Engineer: The target is a ricin B lectin domain-containing protein from Burkholderia: MSQYIIEYAAQKNFAIGVTDKMAGKSVVLLDLRKNPDPSKYIWEVQDDFTIALHSSSDNLIIDAANLTDQSPLILSTYDPDNVTKTQKWRYKDSFFKNDTNTKYCIDLDNRKVSDGSTIWVYTSNGSPAQQWILSPYSSQFVEQLTNLK

The starting design is a 94-residue minibinder: MREYLKEMLEELGKVEKRAKKKIESGDASDNFYDLLRLLSFMAFVVKDYLKNPNKENEELYKKVLKGYEKIIKVLENSDDELSEDEVKKILKAL

Predicted structure:
């Protein structure tokens, strides 16, 4: 199972994460310079298309309130026997599209690149707000250890 | 092994707190932010190795261990305030 930082493609040092590691809490854009704790922004992309917060004692996954435009992303408790359509996301070509309805993807609210910005469900449109880099955690950190300048 | 890794996590946490104090004072260069991310990553790798001692995690741990030993050496005579020169030495040594 591979561990990733889900980086906003258009702006370095911003990634998908959480401020609170609790079910029902928002999944937001984090400024990694202000939020150095990797337990808040390292994700496991699982074989059932769920995206789990790494090292979560509560087994938390990315979910959406609804599968409709502007529905915010939230954390939910993972139940492997009952994965719903709002919890399944496929990564391809920089996009996280919903597994059940590919019309919808993970989108940054109005391309607002700031700490804590809303991440939500939106109709796929190919814009920068919908483009993410899935950076392998191990790979990226080896690069950081050797190329910090 | 497990005791050493826990001691290592504790020591990394101490250096993280020192970097955070400098950042919170508002007088920290970008090097302090880079150090904090490095330290947080090193701690995370050690935690992963504790949980899942597989070959890939062991290889990452070995790199972290080398970096940890250099950090401890740079800071062996350091007081509680982390200096710009100490941070630069750490980042250059890795």
């Amino acid at each position: 199972m591979s561990q990733y930082i889900i980086e906003y493609a258009a702006q370095k040092n911003f990634a998908i994460g959480v401020t609170d590691k609790m079910a029902g809490k928002s999944v937001v854009l984090l400024d990694l310079r202000k939020n150095p704790d990797p337990s808040k922004y390292i994700w496991e992309v699982q074989d059932d298309f769920t995206i789990a917060l790494h090292s979560s004692s509560d087994n938390l996954i990315i979910d959406a309130a609804n599968l409709t435009d502007q529905s915010p992303l939230i954390l939910s408790t993972y139940d492997p026997d009952n994965v719903t359509k709002t919890q399944k996301w496929r990564y391809k070509d920089s996009f996280f599209k919903n597994d059940t309805n590919t019309k919808y993807c993970i989108d940054l609210d109005n391309r607002k690149v700031s700490d804590g910005s809303t991440i939500w469900v939106y109709t796929s449109n190919g814009s920068p707000a919908q483009q993410w880099i899935l950076s392998p955690y191990s790979s990226q950190f080896v690069e950081q250890l050797t190329n910090l300048k | 092994m497990r005791e050493y890794l826990k001691e290592m996590l504790e020591e990394l946490g101490k250096v993280e707190k020192r970097a955070k104090k400098k950042i919170e004072s508002g007088d920290a260069s970008d090097n302090f932010y880079d150090l904090l991310r490095l330290l947080s990553f090193m701690a995370f790798v050690v935690k992963d190795y504790l949980k899942n001692p597989n070959k890939e995690n062991e290889e990452l741990y070995k790199k972290v261990l080398k970096g940890y030993e250099k950090i401890i050496k740079v800071l062996e005579n350091s007081d509680d305030e982390l200096s710009e020169d100490e941070v630069k030495k750490i980042l250059k040594a890795l």

How does it sit?

Analyst: Binder helix 2 makes most of the contacts, lying across the target's Leu32, Arg33, Pro36, Pro38 and His54 and reaching the target helix that runs from Tyr137 to Leu148. Binder helix 3 also meets that helix. All structures and outcomes here are computed predictions, unverified by measurement.

Engineer: With that design as the baseline, what about S40I, F44Q and K63Q? Binder Ser40 touches target Pro36 and Pro38, Phe44 nestles among target Pro38, Ser39, Ile42, His54 and Tyr137, and Lys63 meets target Val142.

Analyst: This mutant is predicted to bind worse and has no reliable pose. Losing a well-surrounded aromatic ring may matter, but the three mutations cannot be separated.

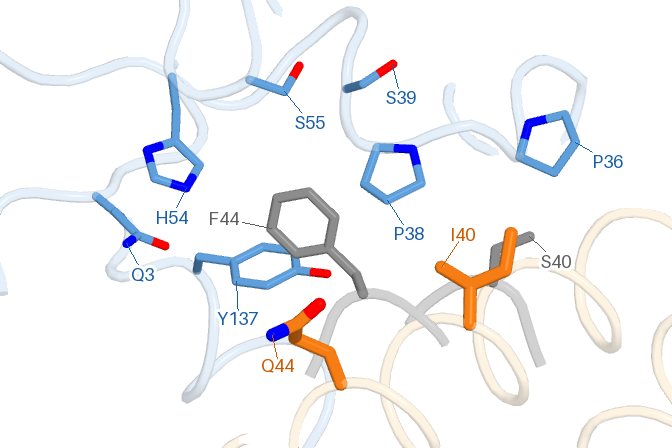
F44Q and S40I near target Pro36, Pro38 and Tyr137, with old side chains gray, new ones orange and target residues blue. Only one of the repeated predictions is pictured each time, with dashes for its possible hydrogen bonds; the text counts only contacts that most of the models share.

Engineer: And L36N, R37L and D48E? Leu36 rests on target Pro36, Arg37 touches target Leu32 and hydrogen-bonds to Asn13, and Asp48 hydrogen-bonds to target His54.

Analyst: The trio is predicted to bind far better and becomes the baseline. Asn36 only grazes Pro36, Leu37 covers Leu32 and Pro36, and Glu48 keeps the His54 bond. Leucine plausibly suits that nonpolar patch, though no mutation can be credited alone.

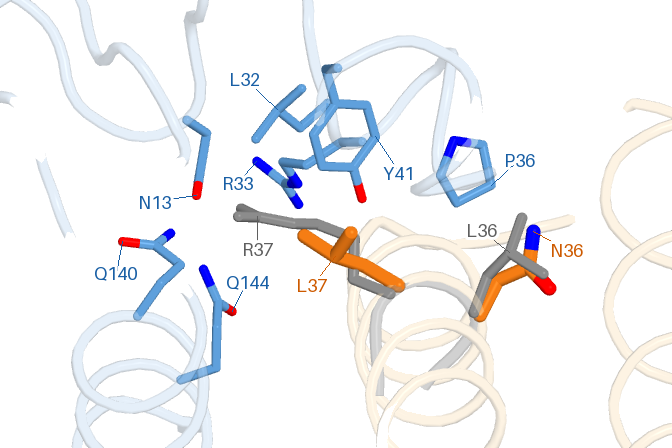
R37L and L36N beside target Asn13, Leu32 and Pro36.

Engineer: In this baseline, binder Phe41 contacts target Ile5, Tyr41, Phe141 and Gln144. What does F41Y do?

Analyst: It is predicted to bind worse. The new ring trades Gln144 for target Tyr137, and binder Lys63 picks up target Val142. The added hydroxyl may be awkward to accommodate, but the contacts show no clear cause.

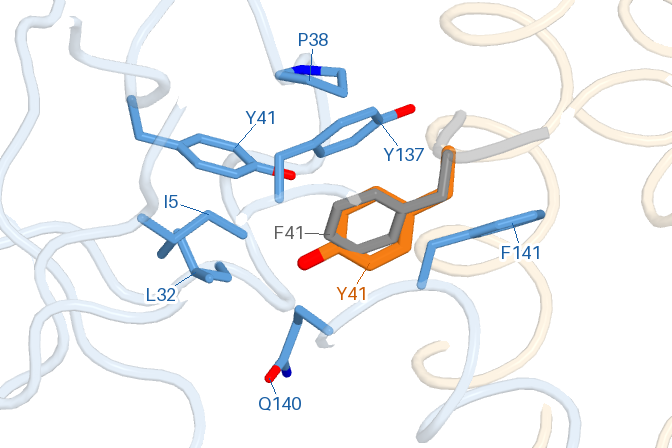
F41Y among target Ile5, Tyr41, Tyr137 and Phe141.

Engineer: What about S40I alone? Ser40 now touches just target Pro36.

Analyst: Predicted binding is far worse, although Ile40 reaches both Pro36 and Pro38. A branched side chain may crowd the prolines, so added contact need not mean a better fit.

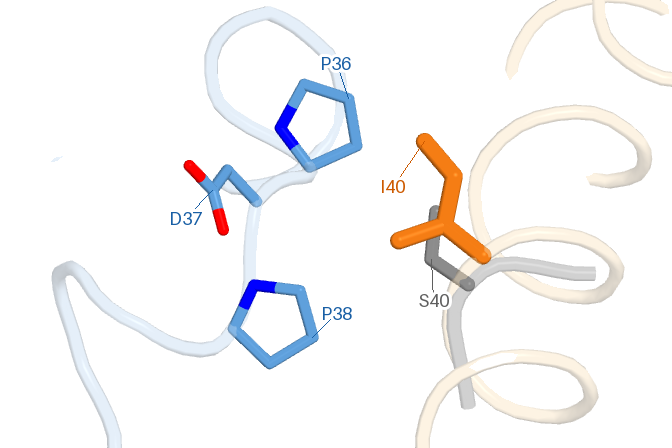
S40I next to target Pro36, Asp37 and Pro38.

Engineer: Suppose Phe41, still against target Ile5, Tyr41, Phe141 and Gln144, gets F41Q.

Analyst: That mutant is predicted to bind better and takes over as the baseline. Gln41 keeps only Phe141, while binder Met42 gains target Leu145. Perhaps a slimmer, flexible side chain lets the helix settle more comfortably than either ring does.

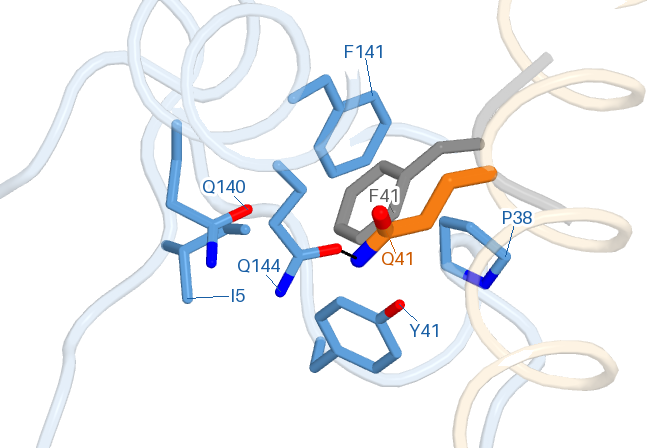
F41Q with target Ile5, Tyr41, Phe141 and Gln144.

Engineer: How do D34S, F44H and L60K fare? Asp34 forms a salt bridge with target Arg33, Phe44 contacts target Pro38, Ile42, His54 and Tyr137, and Leu60 meets target Tyr137 and Ser138.

Analyst: They are predicted to bind far worse, with no dependable placement. Removing a charge pair while making two hydrophobic contacts more polar could weaken several points at once.

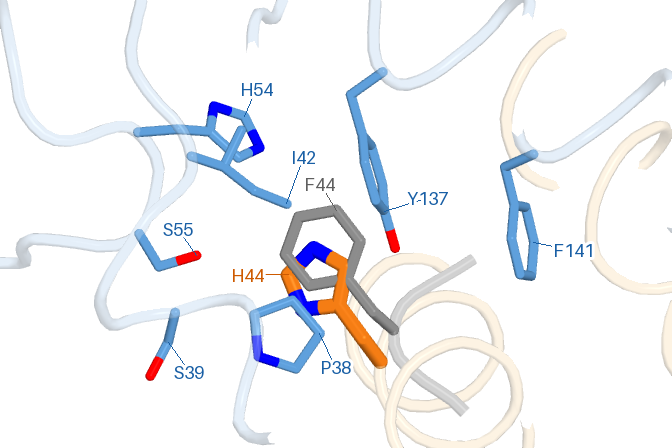
F44H amid target Pro38, Ile42, His54 and Tyr137.

Engineer: Take L37Q, K63E and K92V. Leu37 covers target Leu32 and Pro36, Lys63 leans on target Val142, and Lys92 brushes target Lys149.

Analyst: The prediction is far worse binding. Gln37 keeps only Pro36, Glu63 skims target Val142, Leu145 and Thr146, and Val92 has no lasting partner. Neighbouring contacts rearrange too. Losing nonpolar cover on Leu32 and Val142 may contribute.

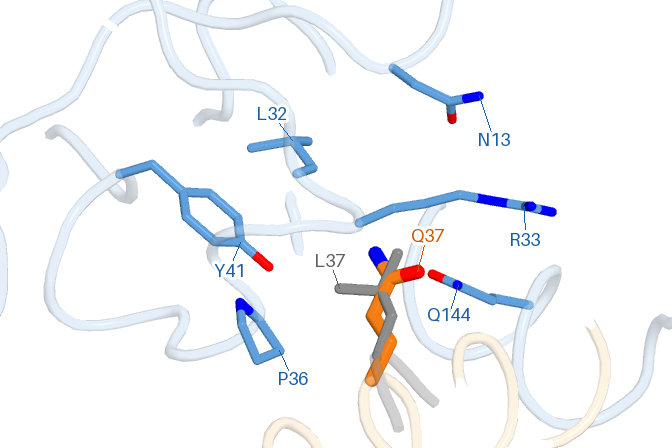
L37Q near target Leu32 and Pro36.

Engineer: What of L37A, S40D, Q41F and F44K? Leu37 lies on target Leu32 and Pro36, Ser40 on Pro36, Gln41 on Phe141, and Phe44 in its pocket by Pro38.

Analyst: This combination is predicted to bind far worse, and its position is unresolved. It shrinks one hydrophobic contact and places charges against largely nonpolar surface, either of which could be costly.

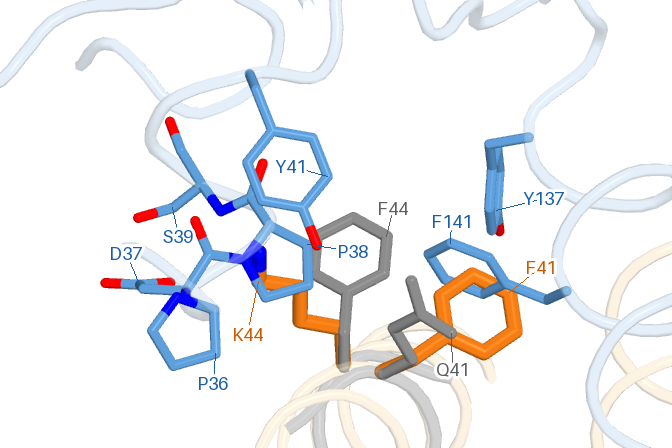
Q41F and F44K laid onto the baseline pose, near target Pro38, Tyr137 and Phe141.

Engineer: Consider E59R, V64A, G67A and L91F. Glu59 and Gly67 have no regular target partner, Val64 grazes target Leu145, and Leu91 touches target Leu148.

Analyst: Together they are predicted to bind better, so all four enter the baseline. Arg59 brushes target Ser138 and Val142, Ala64 meets Phe141, Ala67 skims Leu145, and Phe91 stays on Leu148. Binder Gln41 gains a backbone hydrogen bond with target Tyr137, which binder Leu60 leaves, and binder Met42 moves from Leu145 to Phe141. The alanines may let the helices nest closely, though individual contributions are unknown.

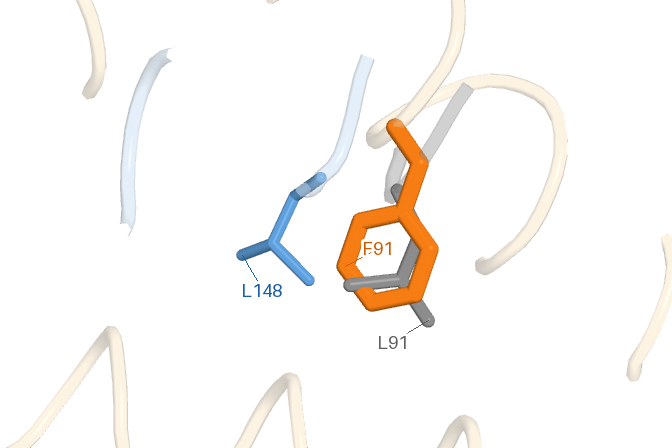
L91F beside target Leu148.

Engineer: And E10S? Glu10, on binder helix 1, makes no consistent target contact.

Analyst: Predicted binding is about the same, so the baseline keeps Glu10. Serine also stays clear of the target, which probably explains it.

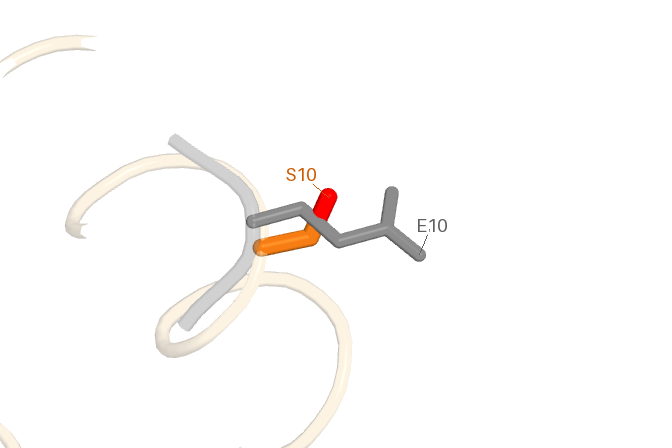
E10S, with no target residue close enough to draw.

Engineer: Ala67 lightly touches target Leu145. What happens with A67F?

Analyst: It is predicted to bind far worse. Phe67 only grazes target Val142. Despite some new contacts elsewhere, binder Leu38 loses target Leu148 and binder Gln41 loses target Tyr137. The ring may wedge the helices apart.

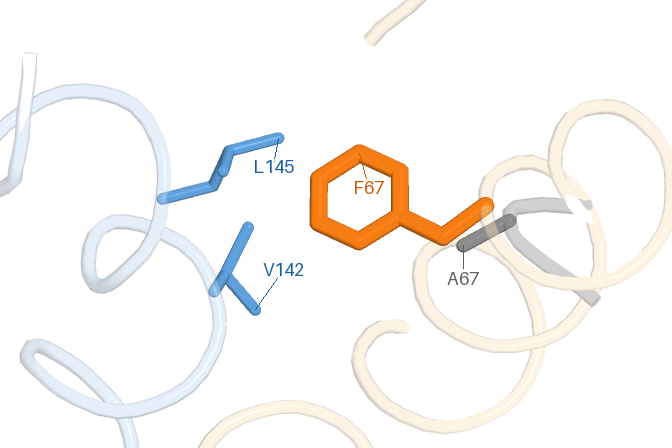
A67F near target Val142 and Leu145.

Engineer: How about S40L, F44L and A67I? Ser40 sits at target Pro36, Phe44 spans Pro38, Ile42, His54 and Tyr137, and Ala67 brushes Leu145.

Analyst: The mutant is predicted to bind far worse and finds no convincing arrangement. All three replacements are hydrophobic, which suggests that shape matters: two small residues grow and a broad ring disappears.

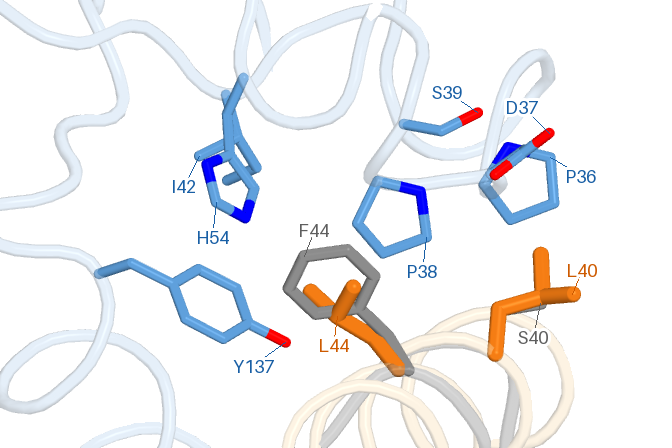
F44L and S40L laid onto the baseline pose, near target Pro36, Pro38 and His54.

Engineer: What about L37F, L38M, F44S and E48K? Leu37 contacts target Leu32 and Pro36, Leu38 meets Leu145 and Leu148, Phe44 fills its pocket, and Glu48 hydrogen-bonds to His54 and Ser55.

Analyst: These are predicted to bind far worse, with no trustworthy pose. Serine would leave the pocket mostly empty, and lysine cannot accept hydrogen bonds as glutamate does, but neither effect is isolated.

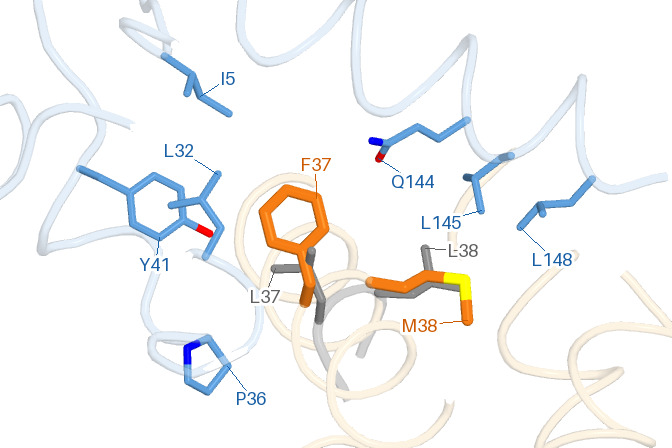
L37F and L38M by target Leu32, Pro36, Leu145 and Leu148.

Engineer: Lys21, on binder helix 1, has no stable target partner. Does K21R matter?

Analyst: Predicted binding is essentially unchanged, and Lys21 stays. Arginine preserves the charge and likewise remains off the interface.

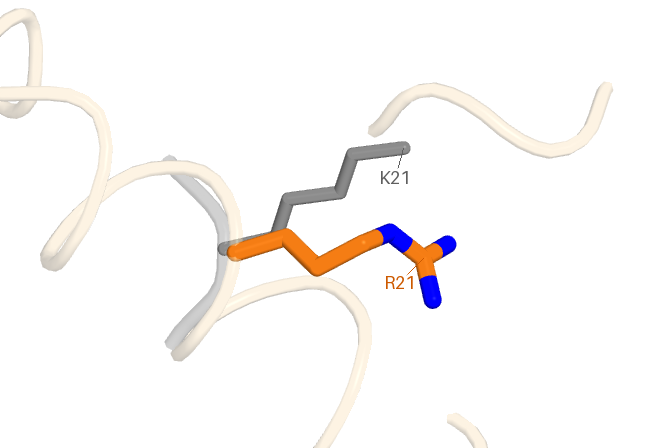
K21R, with no target residue within drawing range.

Engineer: Take N36V, F44A and F91K. Asn36 grazes target Pro36, Phe44 touches Pro38, Ile42, His54 and Tyr137, and Phe91 rests on Leu148.

Analyst: Far worse binding is predicted. Val36 sits more fully on Pro36, but Ala44 retains only Pro38, and Lys91 leaves Leu148 to skim target Lys149. The two lost rings probably outweigh anything valine adds.

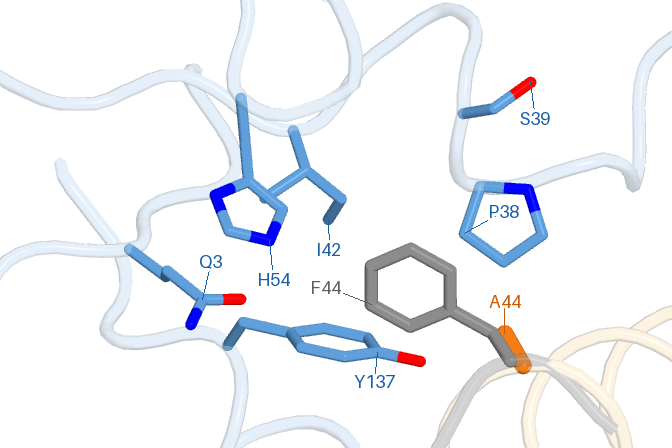
F44A facing target Pro38, Ile42, His54 and Tyr137.

Engineer: And E48S, K51S and A67F? Glu48 bonds to target His54 and Ser55, Lys51 brushes Ser55, and Ala67 skims Leu145.

Analyst: This set is predicted to bind far worse. Neither serine holds a target contact, presumably being too short. Phe67 meets Val142 and Leu145, yet binder Leu38 again loses target Leu148. A67F is unfavorable alone, so the serines' share is unclear.

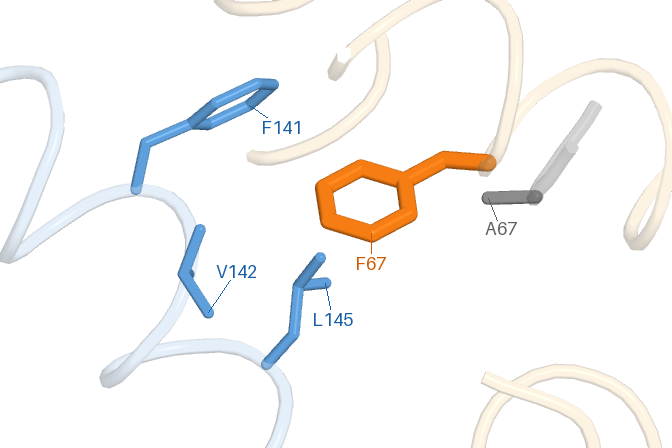
A67F with target Phe141, Val142 and Leu145.

Engineer: What about R59Q, A64D and L94S? Arg59 grazes target Ser138 and Val142, Ala64 touches Phe141, and Leu94 makes a backbone hydrogen bond with Lys149.

Analyst: The mutant is predicted to bind far worse, and its pose shifts. Gln59 loses touch, Asp64 only brushes Val142, and Ser94 trades its bond for faint contacts along target Gln144 to Lys149. A carboxylate facing Phe141 may help displace the binder.

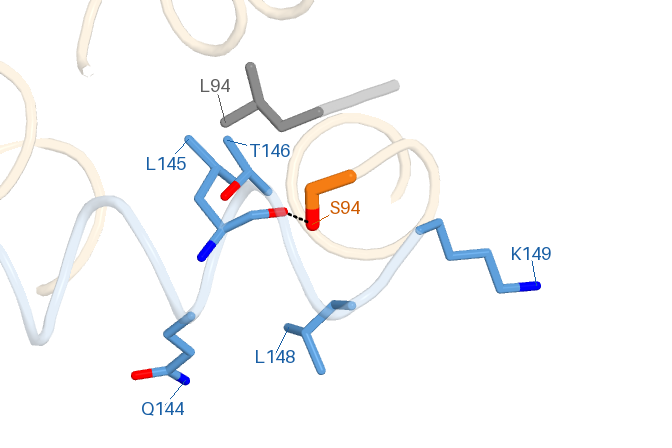
L94S near target Gln144, Leu148 and Lys149.

Engineer: Consider S40M, Q41Y and F44V. Ser40 meets target Pro36, Gln41 touches Phe141 and hydrogen-bonds with Tyr137 and Gln140, and Phe44 occupies its pocket.

Analyst: They are predicted to bind far worse, leaving the placement uncertain. Extra bulk at 40 and 41 with less at 44 plausibly mismatches the target's contours.

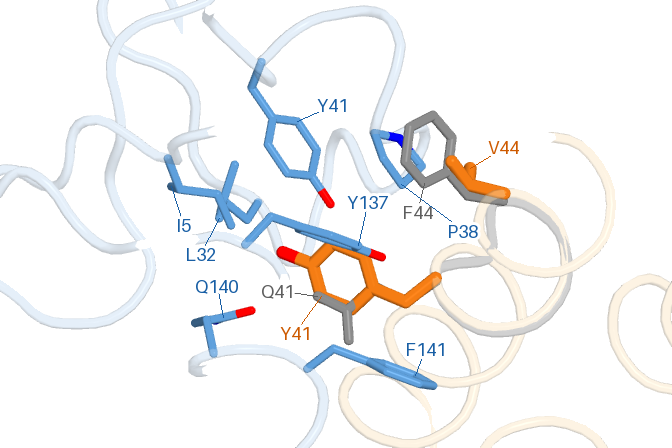
Q41Y and F44V laid onto the baseline pose, near target Pro38, Tyr137 and Phe141.

Engineer: Which design is best overall?

Analyst: The one carrying L36N, R37L, F41Q, D48E, E59R, V64A, G67A and L91F. It is predicted to bind far better than the start, with a confidently modelled interface.

Its sequence is: MREYLKEMLEELGKVEKRAKKKIESGDASDNFYDLNLLLSQMAFVVKEYLKNPNKENERLYKKALKAYEKIIKVLENSDDELSEDEVKKIFKAL

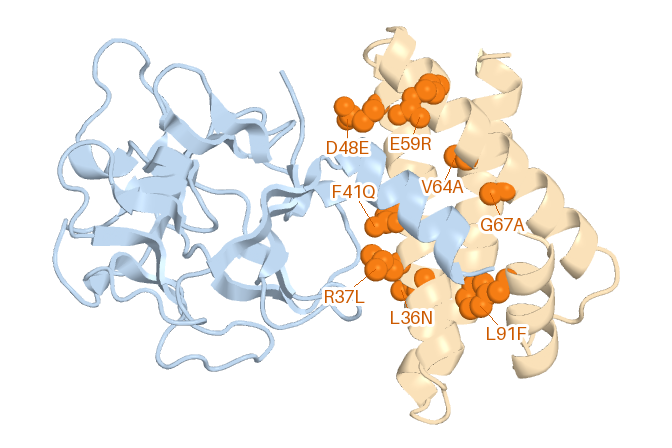
The final complex, with the target pale blue, the binder pale orange and side chains that differ from the start as orange spheres.

Engineer: So what does this target want from a binder?

Analyst: The predictions favor well-fitted hydrophobic contacts: binder Leu37 on target Leu32 and Pro36, binder Phe44 among target Pro38, Ile42, His54 and Tyr137, and binder Leu38 and Phe91 on target Leu148. Every mutant replacing Phe44 is predicted to bind worse, though each carries other mutations too.

Among polar contacts, the favored design pairs binder Asp30 and Asp34 with target Arg33, and binder Glu48 with target His54 and Ser55. Binder position 41, beside target Tyr137, Gln140 and Phe141, does best with glutamine among the residues tried.

The predictions also favor small residues at binder positions 40 and 67, and perhaps an uncharged one at 64. They argue against adding bulk at 40 or 67, putting a ring at 41, or placing charge against the nonpolar patches, even where a mutation brings new contacts.